Designing a nanobody against a cupin domain-containing protein

The site on this Microbispora rosea protein is mostly β-strand, with aromatic and aliphatic side chains lying among polar and charged ones. A binder faces the problem of covering the oily surface without depriving polar groups of water or other partners.

Target sequence: MALDVAACADIIHAVGVWQHGPGVSTDTEADEVFVVLRGSATIEVENGPVLDVGPGDVVLMPGGARTVWTVHETLRKVYAVRP

Starting nanobody: QVQLVESGGGLVQAGGSLRLSCAASGFTGPIFSMAWYRQAPGKEREWVAAIDVILGSTKYADSVKGRFTISRDNAKNTVYLQMNSLKPEDTAVYYCYVDSLDEYWGQGTQVTVSA

Predicted complex (target, then binder):
């Protein structure tokens, strides 16, 4: 599926880079897609799956999902969030 | 040249408060996030809190959530860590971290919490 520049502006609020060192954090997720560039984490989704993520993985997070992130190796991701 | 200058550390009794500051200067590229890490003697450096500069959102290690607050002064490129209800286990060297086109670390500021 091809998107033009105007259609992308309607779908994407922001694009950024995030890094999280080893540790445990609890979060309420934005409606986002991210690509893991390096590192590893286990993401426990409340009333949902447990995800193990590493480099090259693409993850779709529905907005409002409650999660626990256990970061094993410093995780760096590129993300895009919806308006 | 990039400089990160931490301040605000010191000795405090358990239950007390401290506010750390990190003034960041000399950046020519985008800043993606700013964070605090800490390292206690004999332990590995651990992530404490971070602020996403693009979104403005904050995240905390579960061990400090509800007690520590990270904030940023956009006009001064300064990040703060307000530390309340301090415990002896919070004793560590606290490091400022900036994620930009490269990763930048401060020299650290000592926080000591006495029983």

All structures and binding effects here are computed, not measured, and may be mistaken. Numbering is sequential along each chain, not by an antibody scheme. Each mutant is built from and compared with the reference, the leading design at that point. Changes are always in the binder.

1. Are I51->V and D99->L together predicted to improve, impair or maintain binding? Result: They likely improve it. CDR2 position 51 only grazes target W18 either way. In CDR3, D99 gives up a salt bridge to target R76, while leucine brushes target V17, Q19 and R76. Binder E103 now pairs with R76, which may make the aspartate dispensable. Both changes enter the reference.

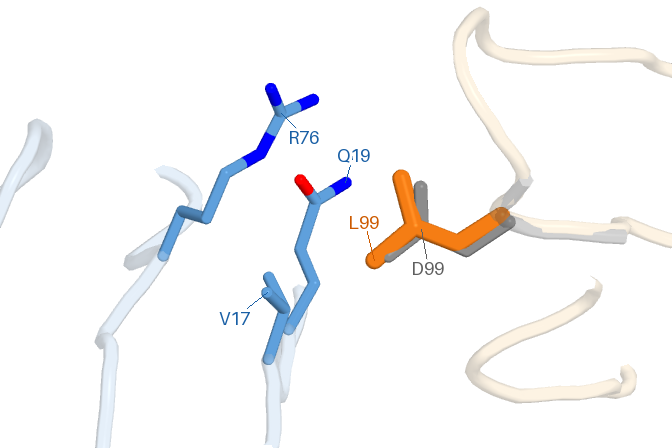
D99->L beside target V17, Q19 and R76, with the old side chain gray, the new one orange and target residues blue, as in all close-ups. Throughout, dashed lines are the polar contacts of just the one model drawn; only those that persist from model to model count as bonds in the text.

2. Would D52->L with E103->L be a predicted step backward? Result: Yes, a long one, and no reliable complex emerges. In CDR2, D52 lies against target W18 and hydrogen-bonds to target Y79, while E103 bonds to target Q19 and R76. Leucine can make none of these polar links, so either loss could matter. The reference stays.

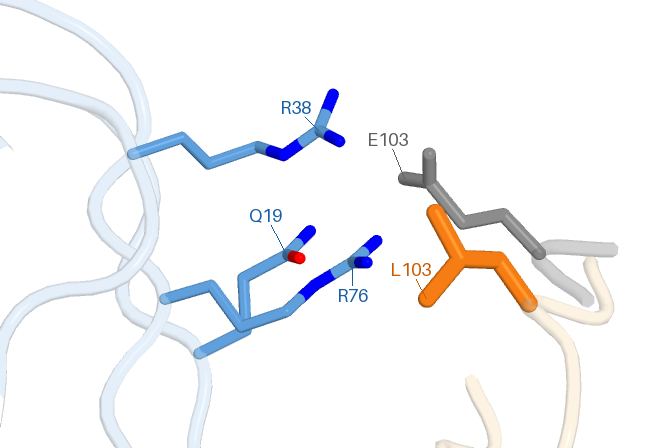
E103->L with target Q19, R38 and R76.

3. Would K59->L with E103->D be worth keeping for binding? Result: Yes, predicted binding improves. CDR2 residue 59 loses its salt bridge to target D27, but leucine still touches D27 and target W18 and adds target S25. The shorter D103 keeps the R76 salt bridge without the Q19 hydrogen bond, and binder L99 settles against target V17 and W18. Better nonpolar packing may outweigh the lost bonds. This mutant becomes the reference.

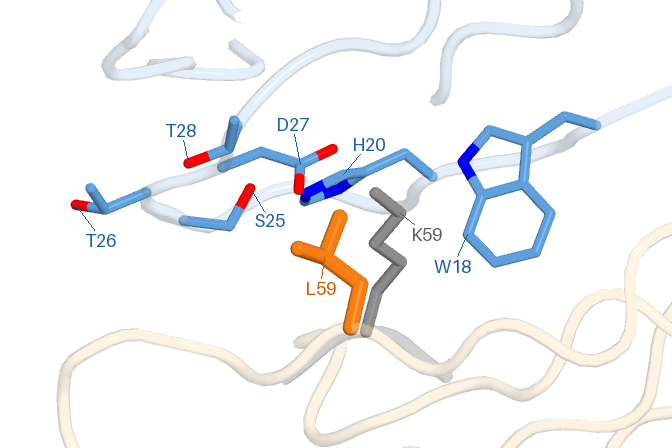
K59->L among target W18, H20, S25 and D27.

4. What is the expected net effect of F32->Y with L99->K? Result: A large loss in binding, with no dependable pose. F32, in CDR1, rests on target V17, and L99 covers target V17 and W18. Tyrosine adds only a hydroxyl, whereas lysine would bring a positive charge to an oily patch near target R76, making it the likelier culprit. Neither is kept.

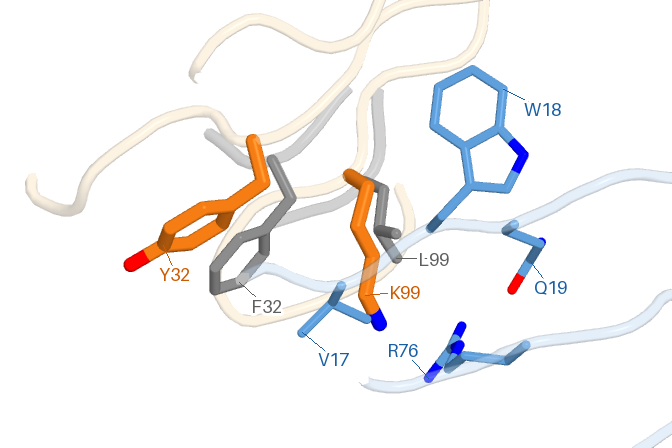
L99->K and F32->Y overlaid on the reference pose, with target V17, W18, Q19 and R76.

5. Is the mutant with Y97->P and L99->D predicted to be a stronger or weaker binder? Result: Much weaker, and its placement is uncertain. In CDR3, Y97 contacts and hydrogen-bonds to target Q19, while proline lacks that hydroxyl and constrains the backbone. Aspartate removes leucine's nonpolar cover of target V17 and W18. The starting design docks with D99, however, so that residue alone is an incomplete explanation. The reference stands.

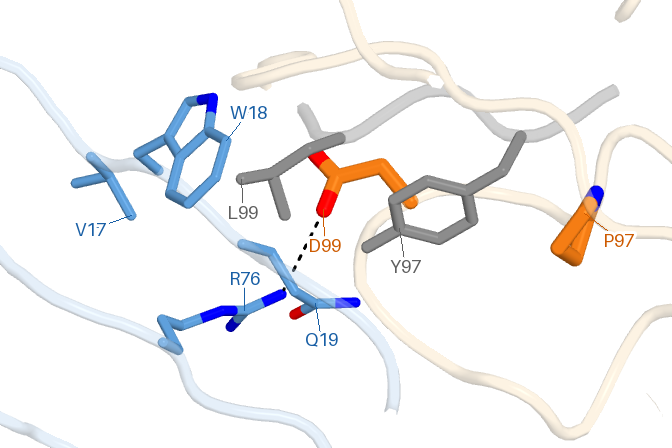
L99->D and Y97->P near target V17, W18, Q19 and R76.

6. Is it correct to say that F32->Y with Y97->N outperforms the reference in predicted binding? Result: Correct; it does. Y32 rests on target V17 as phenylalanine did, which further implicates lysine in mutant 4. The smaller N97 loses the hydrogen bond to target Q19 and hardly reaches it. Binder D103 takes up that bond in place of its R76 salt bridge, and L99 shifts from target W18 to Q19. These exchanges do not clearly explain the gain. Both changes are carried forward.

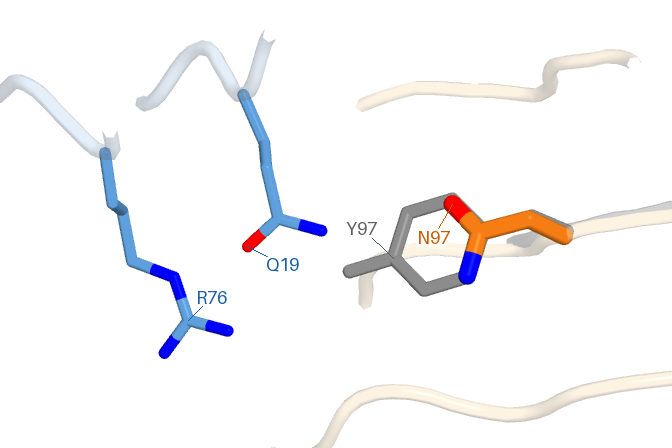
Y97->N beside target Q19 and R76.

7. Should L55->I with D103->P be expected to improve, impair or maintain binding? Result: It likely impairs binding. In CDR2, L55 sits against target Y79, whereas isoleucine only skims Y79 and target A14. Proline cannot keep D103's hydrogen bond to target Q19, and makes only glancing contact there and at R76. Either loosening could be responsible, and the reference is unchanged.

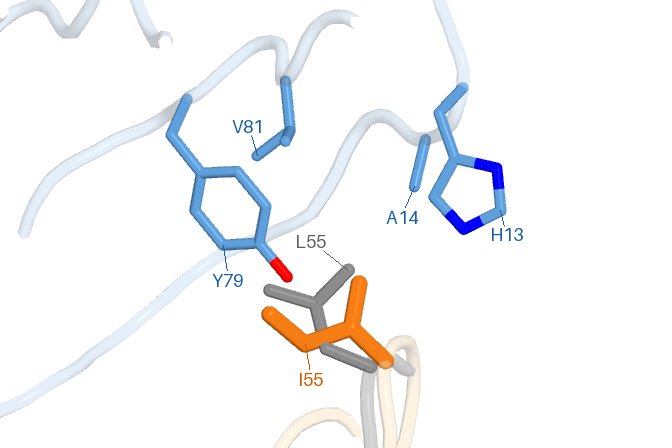
L55->I with target A14, Y79 and V81.

8. Would V51->T with N97->H be a predicted step backward? Result: No, more like standing still. Threonine, like valine, scarcely meets target W18. H97 makes a hydrogen bond to target Q19, and binder D103 regains its salt bridge to target R76. These additions bring no evident benefit, perhaps because such polar groups bond about as well to water. The reference is retained.

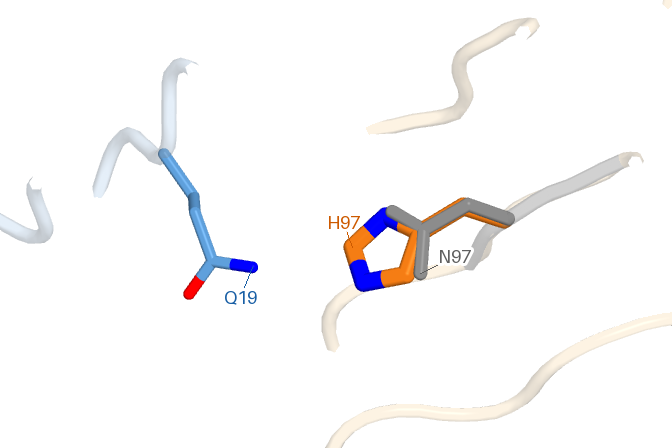
N97->H next to target Q19.

9. Would S33->V with A50->L be worth adopting? Result: No, predicted binding declines sharply, and the mutant has no well-defined pose. S33 in CDR1 and A50 in CDR2 both lie against target W18. Larger nonpolar groups might seem to suit tryptophan, but these small residues probably leave the room its ring needs. Both changes are dropped.

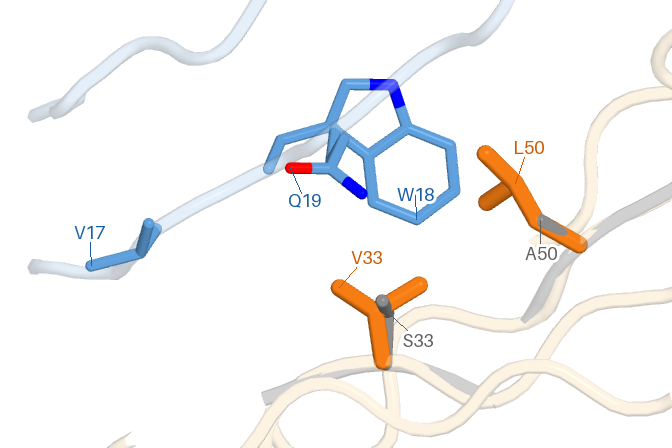
S33->V and A50->L overlaid on the reference pose, with target V17, W18 and Q19.

10. What net effect is predicted for V51->S with L55->V? Result: A net loss in binding. Position 51 remains marginal to target W18, and V55 still contacts target Y79, so the contacts do not explain the decline. Valine, like isoleucine in mutant 7, branches close to the backbone and may fit Y79 less well than leucine. The reference holds.

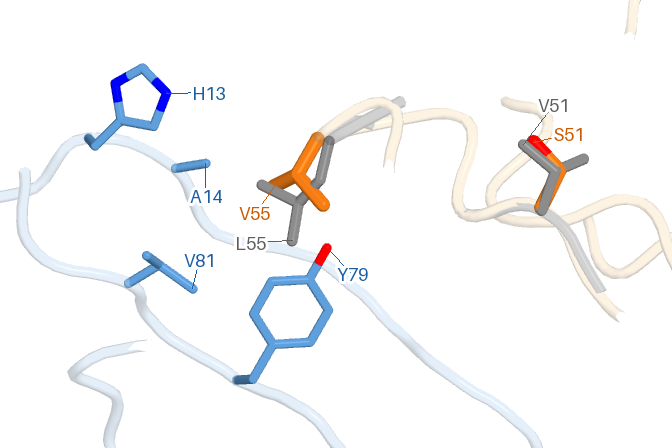
L55->V and V51->S with target A14, Y79 and V81.

11. Is the mutant with L55->F and L99->T expected to bind more strongly or more weakly? Result: Far more weakly, with no trustworthy docking. Phenylalanine may be too bulky for leucine's place against target Y79. Threonine is shorter and more polar than L99, so it would probably cover target V17 and Q19 less well. The effects cannot be separated, and neither change is kept.

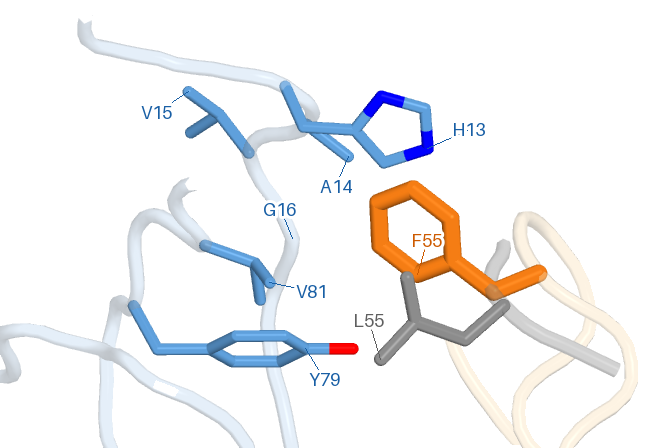
L55->F near target A14, G16, Y79 and V81.

12. Is it correct that D52->R with L59->P outperforms the reference in the prediction? Result: Incorrect; it underperforms by a wide margin. R52 touches target W18 and Y79 and forms a salt bridge with target E32, but loses the Y79 hydrogen bond and approaches the like charge of target K77. P59 keeps W18 but lets go of target S25 and D27. New contacts from binder Y32, W47 and L55 evidently do not compensate. The reference stays.

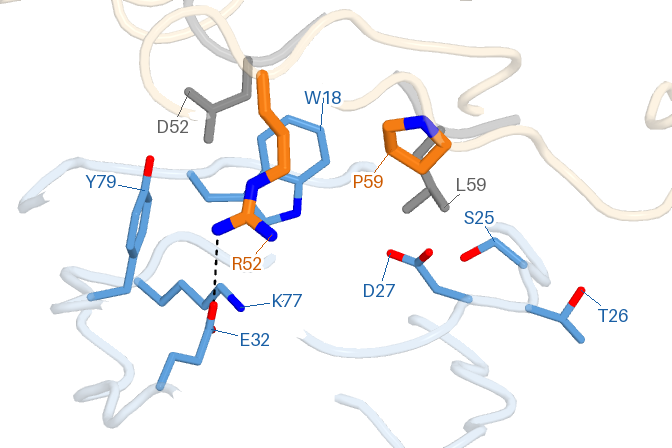
D52->R and L59->P with target W18, S25, D27, E32, K77 and Y79.

13. Are S33->I and D103->T predicted to improve, impair or maintain binding? Result: They likely impair it severely, leaving no credible complex. Isoleucine may crowd target W18 where serine fits, echoing mutant 9. Threonine lacks the carboxylate with which D103 bonds to target Q19. Neither is adopted.

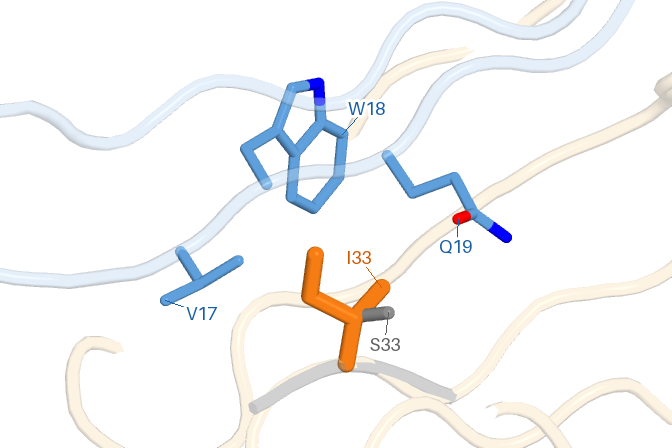
S33->I overlaid on the reference pose, with target V17, W18 and Q19.

14. Would L59->V with L99->I be a predicted step backward? Result: Yes, binding worsens greatly. V59 retains target W18 but no longer reaches S25 or D27. I99 retains target Q19 but loses V17. Both positions stay nonpolar, which suggests that reach and shape matter as well as oiliness. The reference keeps its leucines.

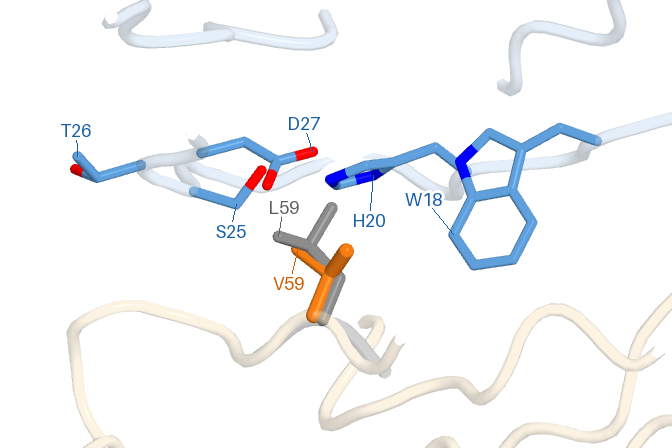
L59->V among target W18, S25 and D27.

15. Would I54->M with D103->I be worth keeping? Result: No, predicted binding falls steeply. CDR2 position 54 only brushes target V15, G16 and Y79 either way, and methionine loses a light touch on A14. I103 lies against target Q19 and R76 but cannot hydrogen-bond to them. Covering those polar groups without a partner may be costly, even though binder L99 regains target W18. The reference remains.

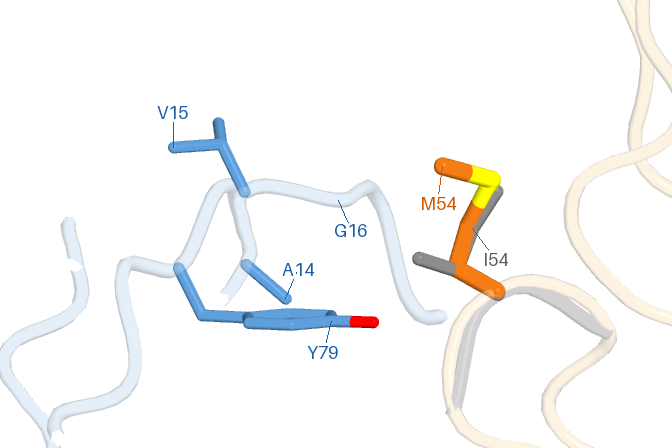
I54->M near target A14, V15, G16 and Y79.

16. What is the predicted net effect of A50->R with I54->L? Result: A large net loss, with no convincing pose. I54 makes only light contact with target A14, V15, G16 and Y79. Arginine puts a long, charged chain where alanine meets target W18, so crowding there is the more plausible cause, though unproven. Both are discarded.

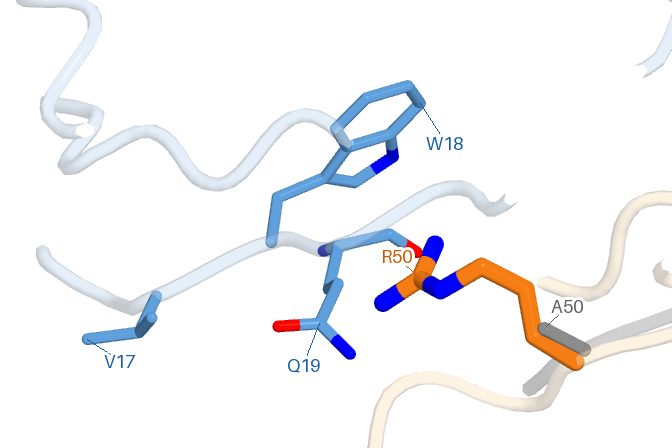
A50->R with target V17, W18 and Q19.

The best design overall is mutant 6, which carries F32->Y, I51->V, K59->L, Y97->N, D99->L and E103->D. It is predicted to bind far better than the start, through a confidently modelled interface.

Final nanobody: QVQLVESGGGLVQAGGSLRLSCAASGFTGPIYSMAWYRQAPGKEREWVAAVDVILGSTLYADSVKGRFTISRDNAKNTVYLQMNSLKPEDTAVYYCNVLSLDDYWGQGTQVTVSA

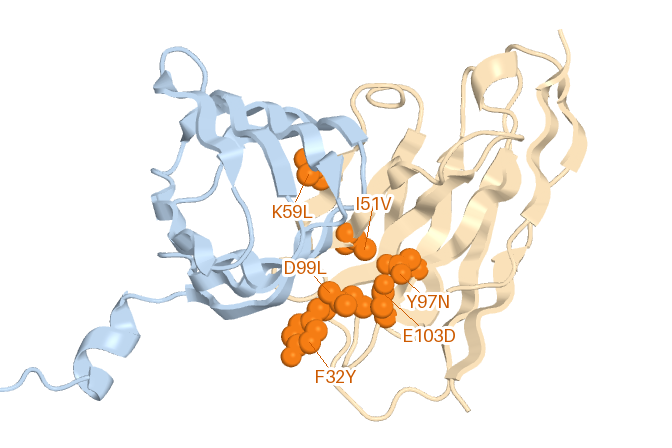
The final complex, with the target pale blue, the binder pale orange and side chains that differ from the start as orange spheres.

What does this target want? Because changes come in pairs, single-residue preferences remain inferences. Around target W18, the predictions favor small side chains at binder positions 33 and 50, and a leucine at 59 that extends to target S25 and D27. They favor leucine at 55 against target Y79, and at 99 across target V17 and Q19, with an aromatic ring at 32 also on V17. Acidic residues suit 52, bonding to target Y79, and 103, bonding to target Q19 or R76. Positions 51 and 97 appear more tolerant.

The unvaried framework supplies the rest: binder Y37 and W47 meet the target's G21 loop, while D62 and K65 hydrogen-bond to the stretch from target V24 to T26.

The predictions argue against adding bulk beside target W18, replacing the three leucines even with similar residues, or removing the carboxylates at 52 and 103. An extra salt bridge or hydrogen bond does not by itself promise better modelled binding.